# Side-chain changes in a minibinder against pyrophosphatase PpaX

The target was pyrophosphatase PpaX from Bacillota.

Target sequence: MVKGILFDLDGTLIDTNELIISSYRYTLKSQLRLEVSREEIIGYFGEPLMITLGRYCSVEQLPQLVKCYREYNLARHDTLTKSFPGVREALQLLKSRGLLIAVVTSKMRDTAQKGLALLNLLEHIDVLVGFEDTAKHKPDPAPVEKALEYLALNPSQVLMVGDSPYDVRSAHGAGVRCGVVEYSIFERGQLEKEKPDFWLTTLLDLPKYIGGIDETIVY

Starting minibinder sequence: QDPKNLNEEEKRDLVRRTMRQLEKLDKEVTENIEKLNKAGEEGKESIKFTLRELLRQVMALGIYAKYMGVDDKELERTVARIRRKIMKALKQ

Structure prediction before any mutation:
């Protein structure tokens, strides 16, 4: 019986691919004088920021690279953040059916709220689990478990939707079924290895998987 | 280089270097908490922004060390202590 949906933010609800790529490229060039291709950066998508940056720097450099990345990312946020078709309508539909909606993201809360507000999605979000809300991060189940705690729901009462192998692993580690969006920048083979429970061409298709679970409880 | 292929001496060296960075960040955290306690309402938001940036840097060091194969209890406790100190300050 599904009562809530957990969403990843970047690559799922908001299109931040260019923002993320440019933030990495700027940081590596300005701090390390390295020019790294888009393709190499895309190959690291889904990794925590500090793991990707740590591939290129010493531990002494890492705090400054994180700072530089975040400063650039914030400065370009509104310009480079884009919408995916059908997302706002899908969230409205889910809310109209009485579902709770959580966002589970590796972003800091303030940055996540900024992106959601920019695209008029924030009003539909009941719970936001940001980077600072947990000590462990995707693919660890802790962020998904925190969302369940905030929603007061059991794992069987929610579905997660994301775009990365890290989302699937995090959800499954928490006992939550996970769908992946077909518009993901990740290679399909990478996602298939994680055995997601379903695939979505559009978030508007979510009712297919909610209605197939249990619709007997309204409240 | 494969981040999980450090030998034991390299891991110990990474712990020492990471702990030095955490000590530097902890000092900055303490200074900013003191500033926060003295700030007017408008000044508080700028200082809270700095504390959130420091939080990300502190956690980045912990996550990176763990990814590199380090399993050091003192390092883990240090990251957790600094995180708690920041989170407590941000709730003011």
């Amino acid at each position: 019986m599904v009562k809530g949906i957990l969403f990843d933010l970047d690559g799922t609800l908001i299109d931040t691919n260019e923002l993320i790529i440019s933030s990495y490229r700027y940081t590596l060039k300005s701090q390390l004088r390295l020019e790294v291709s888009r393709e190499e950066i895309i190959g690291y998508f889904g990794e925590p920021l500090m793991i990707t940056l740590g591939r290129y720097c010493s531990v002494e450099q890492l705090p400054q690279l994180v700072k530089c990345y975040r400063e650039y990312n914030l400065a370009r946020h509104d310009t480079l953040t884009k919408s995916f078709p059908g997302v706002r309508e899908a969230l409205q539909l889910l809310k109209s059916r009485g579902l709770l909606i959580a966002v589970v993201t590796s972003k800091m809360r303030d940055t996540a709220q900024k992106g959601l507000a920019l695209l008029n999605l924030l009003e539909h979000i009941d719970v936001l689990v940001g980077f600072e809300d947990t000590a462990k991060h995707k693919p660890d189940p802790a962020p998904v478990e925190k969302a369940l705690e905030y929603l007061a729901l059991n794992p069987s009462q929610v579905l997660m939707v994301g775009d990365s192998p890290y989302d699937v692993r995090s959800a499954h580690g928490a006992g939550v079924r996970c769908g992946v969006v077909e518009y993901s920048i990740f290679e399909r083979g990478q996602l298939e290895k994680e055995k997601p429970d379903f695939w979505l061409t559009t978030l508007l298709d979510l009712p297919k998987y909610i209605g197939g679970i249990d619709e007997t409880i309204v409240y | 280089q494969d981040p999980k292929n450090l030998n034991e001496e390299e891991k110990r060296d990474l712990v020492r270097r990471t702990m030095r960075q955490l000590e530097k960040l902890d000092k900055e955290v303490t200074e900013n908490i003191e500033k926060l306690n003295k700030a007017g309402e408008e000044g508080k938001e700028s200082i809270k922004f700095t504390l959130r940036e420091l939080l990300r840097q502190v956690m980045a060091l912990g996550i990176y060390a763990k990814y590199m194969g380090v399993d050091d209890k003192e390092l883990e406790r240090t990251v957790a202590r600094i995180r708690r100190k920041i989170m407590k300050a941000l709730k003011q």

All structures and effects on binding described here were computed, and none was measured.

## Trial 1: A60L

A60L enlarged an alanine in the binder's second helix that rested against target M50. As modelled, the change was a large loss for binding. No reliable binding pose emerged, perhaps because leucine needed more room than this site offered. The starting design remained the reference, the best design so far.

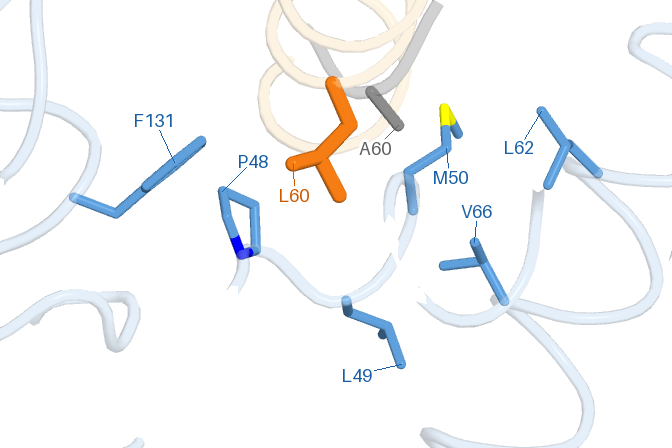
Binder change A60L near target L49, M50, V66 and F131, with the old side chain gray, the new one orange and target residues blue. The close-ups each come from a single predicted structure, whose polar contacts are dashed; the text counts only contacts that most of the models share.

## Trial 2: L14D and A60K

L14D replaced a first-helix leucine that touched target V59, and A60K replaced the alanine beside target M50. The two mutations severely compromised predicted affinity and were discarded. The variant could not be placed on the target with confidence. Both changes put a charge against a nonpolar partner, so either could have been responsible.

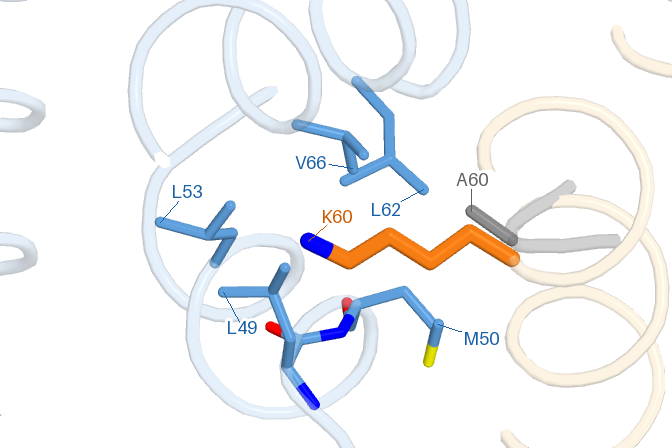
Binder change A60K, laid onto the earlier design's pose, near target L49, M50 and V66.

## Trial 3: I63V

I63V removed a methylene group from a second-helix residue that contacted target M50, I51 and F131. With this change made, recognition of the target was predicted to improve, and the variant became the reference.

Valine kept the contacts with M50 and I51 but not F131 in this model. Binder L55 gained target M108 and binder M59 gained target E132, while binder R52 lost M108. The smaller side chain may have let the helix settle more comfortably while preserving a hydrophobic contact.

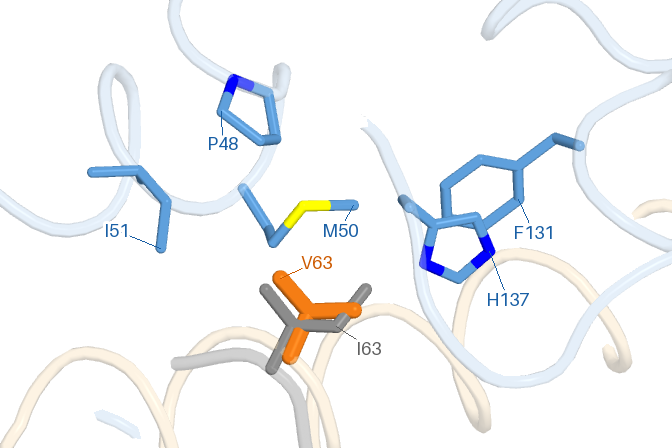
Binder change I63V beside target M50, I51 and F131.

## Trial 4: N32E and M59I

N32E altered a first-helix residue with no persistent target contact, and M59I replaced a second-helix methionine lying against target F131 and E132. By the calculation, the pair was a heavy loss for binding, and it was not kept.

Binder E32 also made no lasting contact, and I59 retained only F131. Binder L55 lost target M108 and E132, and binder R56 lost its hydrogen bond to the backbone of target S106. The shorter, branched isoleucine was the likelier cause, although it was not tested alone.

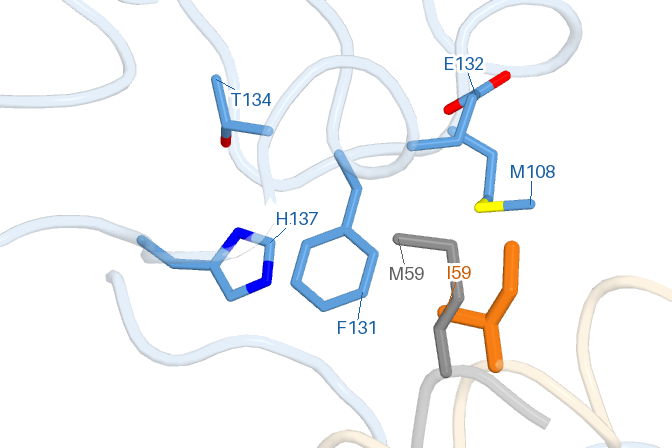
Binder change M59I near target M108, F131 and E132.

## Trial 5: R83L

R83L removed a third-helix arginine that hydrogen-bonded to the backbone of target E132. The mutation sharply reduced predicted affinity and was dropped. No dependable pose was found. A leucine side chain cannot donate a hydrogen bond, which suggested that this polar link helped to position the binder.

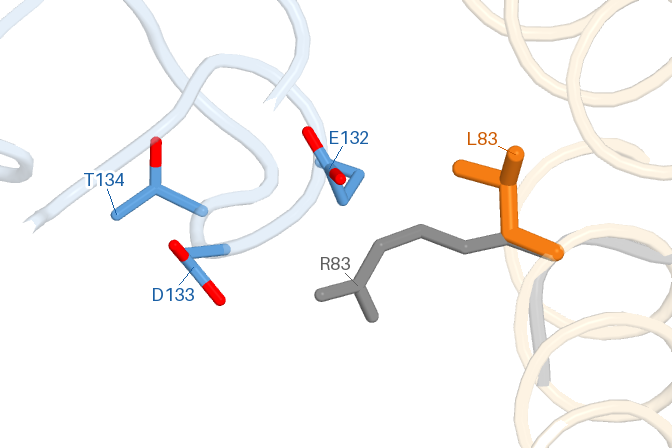
Binder change R83L, laid onto the earlier design's pose, near target E132, D133 and T134.

## Trial 6: Y64M

Y64M replaced a second-helix tyrosine that lay across target G54, V59 and L62. Recognition was predicted to deteriorate greatly, so the tyrosine stayed. The modelled binding arrangement was uncertain. Glycine leaves an open patch on a helix, which a flat ring probably covered better than a flexible methionine could.

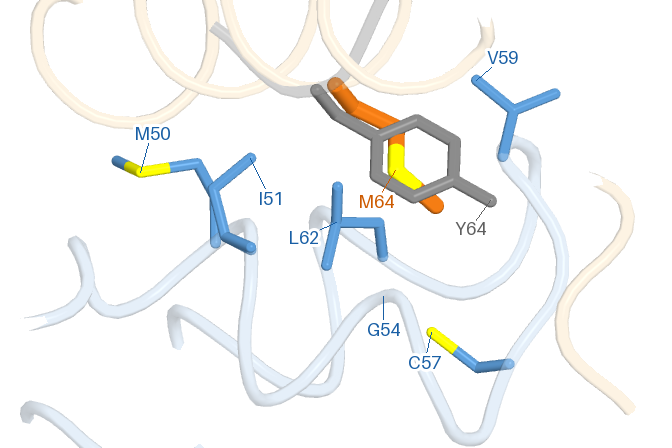
Binder change Y64M near target G54, V59 and L62.

## Trial 7: Q57D

Q57D shortened and charged a second-helix glutamine that contacted target P63 and V66. In the prediction this was a loss for binding, and the reference stood.

Aspartate only grazed target M50 and V66. Contacts from binder F49 to target L74 and from binder L55 to target M108 disappeared, as did the hydrogen bond from binder R56 to target S106. A short carboxylate seemed poorly suited to this nonpolar surface.

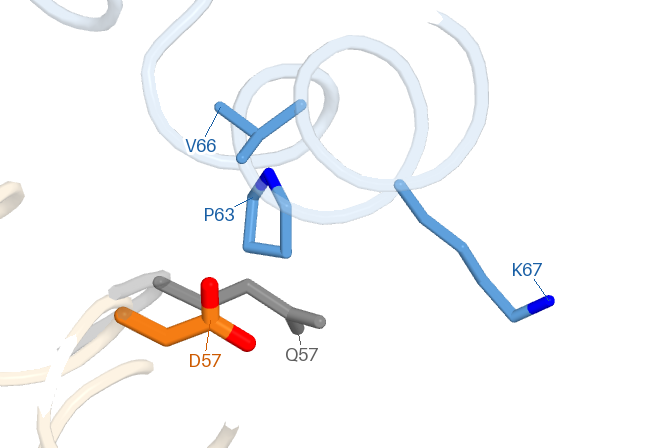
Binder change Q57D near target P63, V66 and K67.

## Trial 8: R17N and R56V

R17N replaced a first-helix arginine that touched target V59 and formed a salt bridge with target E60. R56V replaced a second-helix arginine that contacted target V66, R70, M108 and F131 and hydrogen-bonded to the S106 backbone. Together the mutations boosted predicted affinity, and both entered the reference.

Binder N17 held E60 through a hydrogen bond. Binder V56 touched only R70 and M108, and binder Q57 lost V66. The old R56 had placed its positive charge close to target R70, so relief of that repulsion may have outweighed the lost contacts. Neither change was tested separately.

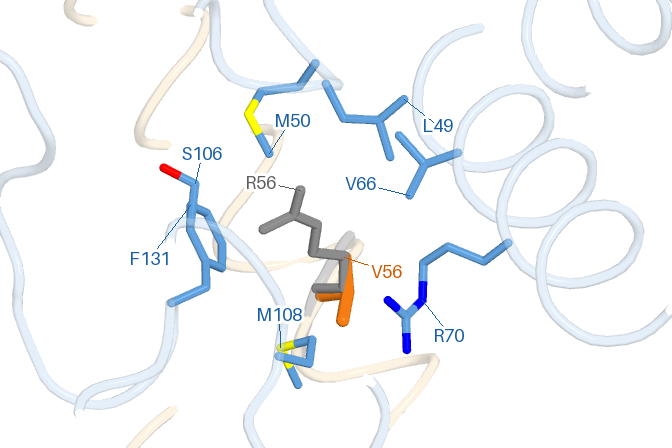
Binder change R56V among target V66, R70, S106, M108 and F131.

## Trial 9: V56E

V56E put an acid in place of the binder valine that touched target R70 and M108. Once this change was made, computed recognition improved, and the variant became the reference.

Glutamate lay against target V66 and M108 but formed no salt bridge with R70. Binder E53 lost its own salt bridge to R70 and gained contact with target K67 and the like-charged E71. The contacts did not clearly explain the gain, though glutamate may have combined useful reach with a charge suited to the neighbourhood of R70.

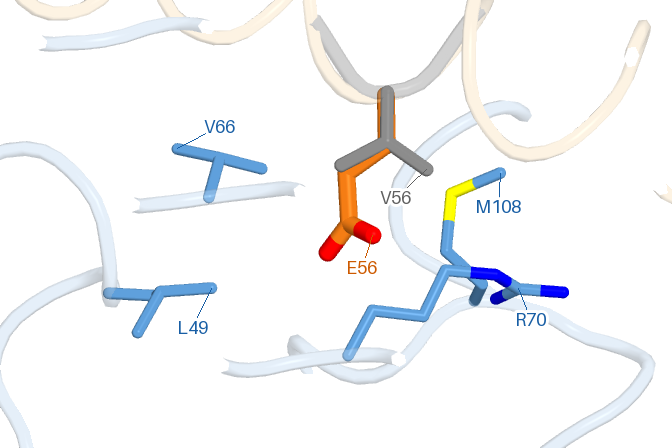
Binder change V56E near target V66, R70 and M108.

## Trial 10: Q57L

Q57L made a binder residue nonpolar where it again touched target P63 and V66. The models judged this a large loss for binding, and glutamine was retained.

Leucine kept both contacts. Binder E56 gained a salt bridge with target R70 and contact with F131, and binder L61 reached target M50, but binder E53 lost target K67 and R70. Since aspartate had also fared worse, the site may have preferred glutamine's unbranched stem and neutral polar tip.

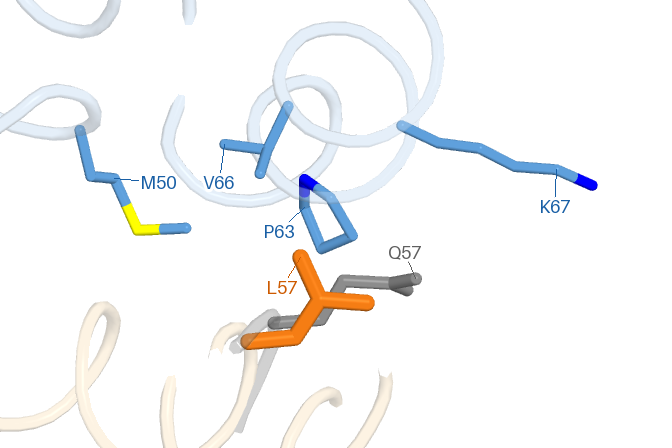
Binder change Q57L near target P63, V66 and K67.

## Trial 11: M59V and M87N

M59V shortened the binder methionine against target F131 and E132, and M87N replaced a third-helix methionine that also touched E132. These mutations compromised predicted affinity and were not carried forward.

Binder V59 kept only F131, N87 had no stable partner, and L55 also lost E132. Binder E56 paired with target R70 as binder E53 left it. The loss of several contacts around E132 echoed trial 4 and suggested a need for long side chains there, although the two changes could not be separated.

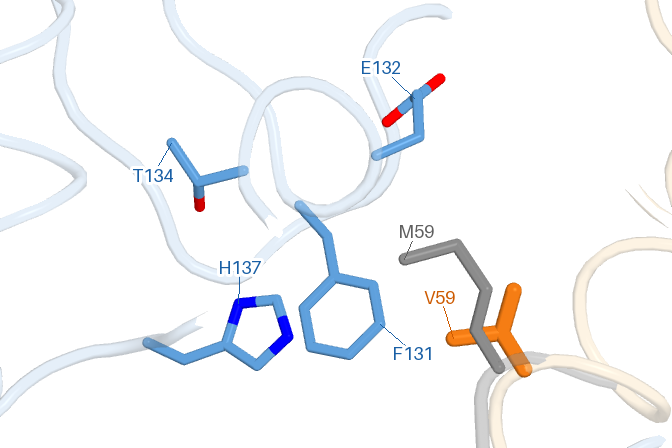
Binder change M59V near target F131, E132 and H137.

## Trial 12: E53Q

E53Q neutralized a second-helix glutamate that contacted target K67, R70 and E71. Recognition was predicted to continue essentially unaltered, and the reference kept E53.

Glutamine made only glancing contact with K67 and E71, while salt bridges formed from binder R52 to target D110 and from binder E56 to target R70. These, with relief of the repulsion from E71, may have offset the weaker contacts.

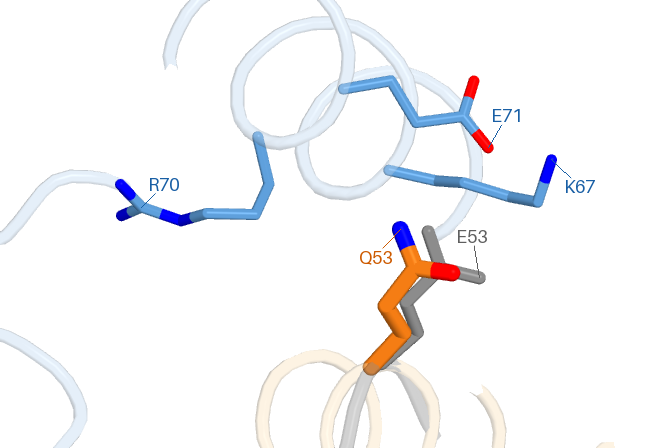
Binder change E53Q beside target K67, R70 and E71.

## Trial 13: L61F

L61F enlarged a second-helix leucine that rested on target P63. On the computed evidence, it was a major loss for binding and was set aside.

Phenylalanine reached target M50 and L62 as well as P63, and binder R52 and E56 gained salt bridges. However, binder L14, Q21 and F49 lost target V59, E60 and L74, respectively. The ring probably shifted the binder, adding local contact at the expense of the interface's edges.

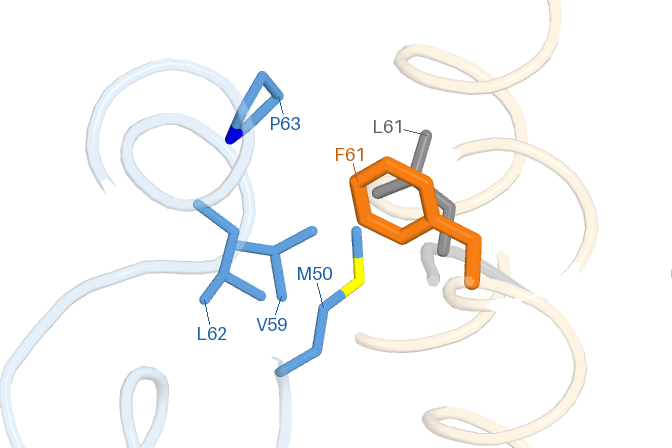
Binder change L61F among target M50, L62 and P63.

## Trial 14: F49D and L61Y

F49D replaced the second-helix phenylalanine against target L74, and L61Y replaced the leucine on target P63. The mutations greatly weakened predicted affinity, and neither was kept.

Binder D49 lost L74 and sat near the like-charged target D110, while binder Y61 touched only target M50. Binder L14 and Q21 again lost their partners, despite new salt bridges from binder R20 to target E60 and binder E56 to target R70. Both charge repulsion and a ring at position 61 may have contributed.

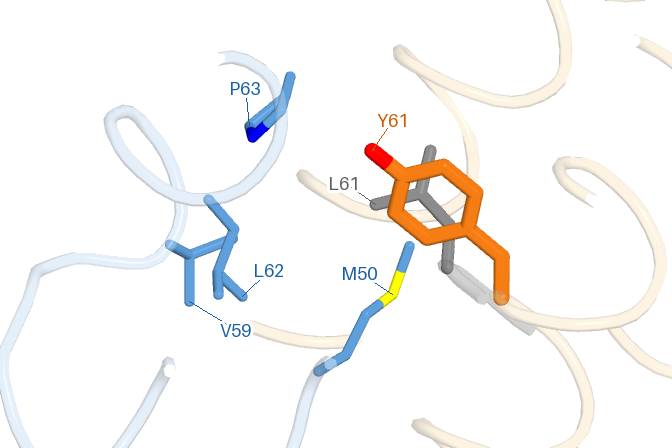
Binder change L61Y near target M50, L62 and P63.

## Trial 15: A60L

A60L was applied to the current reference, in which the binder alanine still touched target M50. With the change in place, recognition was expected to deteriorate, and alanine was retained.

This time a pose was obtained, with leucine against target L49, M50, V66 and F131. Binder E56 and L61 gained contacts, but binder E53 lost target K67 and R70. The result again suggested that bulk here disturbed the seating of the helix.

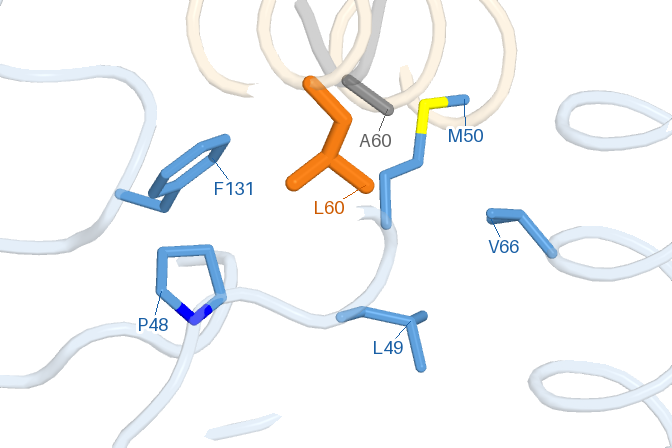
Binder change A60L among target L49, M50, V66 and F131.

## Trial 16: E56D

E56D shortened the binder glutamate that contacted target V66 and M108. The prediction was a loss for binding, so glutamate stayed.

Aspartate kept M108 and formed a salt bridge with target R70, but no longer reached V66. Binder Q57 also lost V66, and binder E53 lost R70. Because the charge was unchanged, side-chain length appeared to matter.

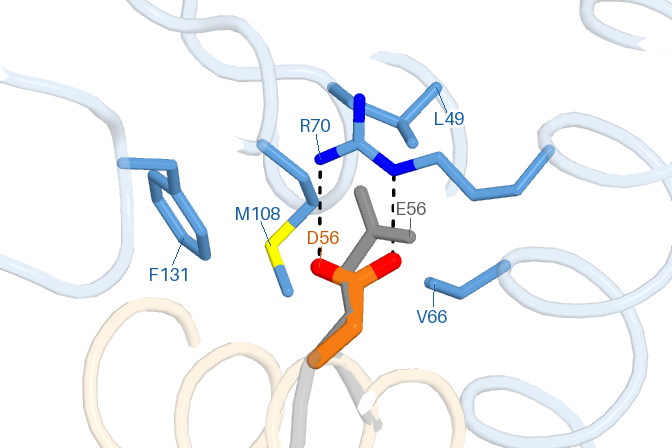
Binder change E56D near target V66, R70 and M108.

## The final design

The best design came from trial 9 and differed from the start by R17N, R56E and I63V. It was predicted to bind far better than the starting design, with a confidently modelled interface.

Final sequence: QDPKNLNEEEKRDLVRNTMRQLEKLDKEVTENIEKLNKAGEEGKESIKFTLRELLEQVMALGVYAKYMGVDDKELERTVARIRRKIMKALKQ

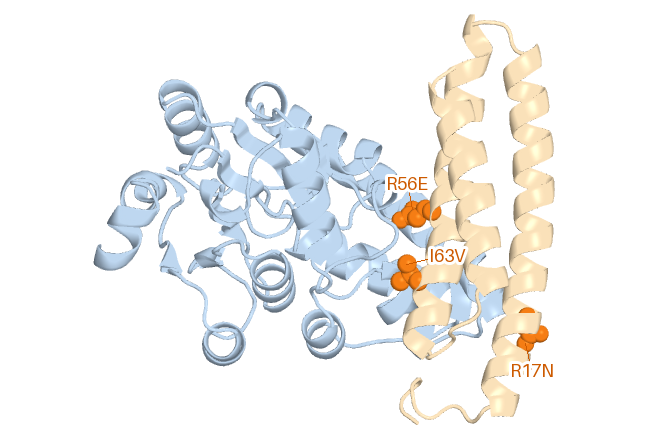
The final complex, with the target pale blue, the binder pale orange and the side chains that differ from the start as orange spheres.

## What the predictions favored

The binder's second helix carried most of the interface. Against target M50 and I51, the predictions favored small nonpolar residues, A60 and V63. They favored the ring of binder Y64 over target G54, V59 and L62, and binder L61 and Q57 beside target P63. At binder position 56, near target V66, R70 and M108, glutamate did best, whereas position 53 tolerated either glutamate or glutamine.

Around target F131 and E132, the predictions supported keeping the backbone hydrogen bond from binder R83 and, less certainly, the long methionines at 59 and 87. At the edges, the best design held target V59 and L74 with nonpolar L14 and F49, and target E60 with polar N17 and Q21, although none of these was tested alone.

The predictions argued against bulk at binder position 60, aromatic rings at 61, aspartate or leucine at 57, and probably short branched residues at 59 and positive charge at 56. Extra contacts or salt bridges did not by themselves improve predicted binding, and often came with losses elsewhere in the interface.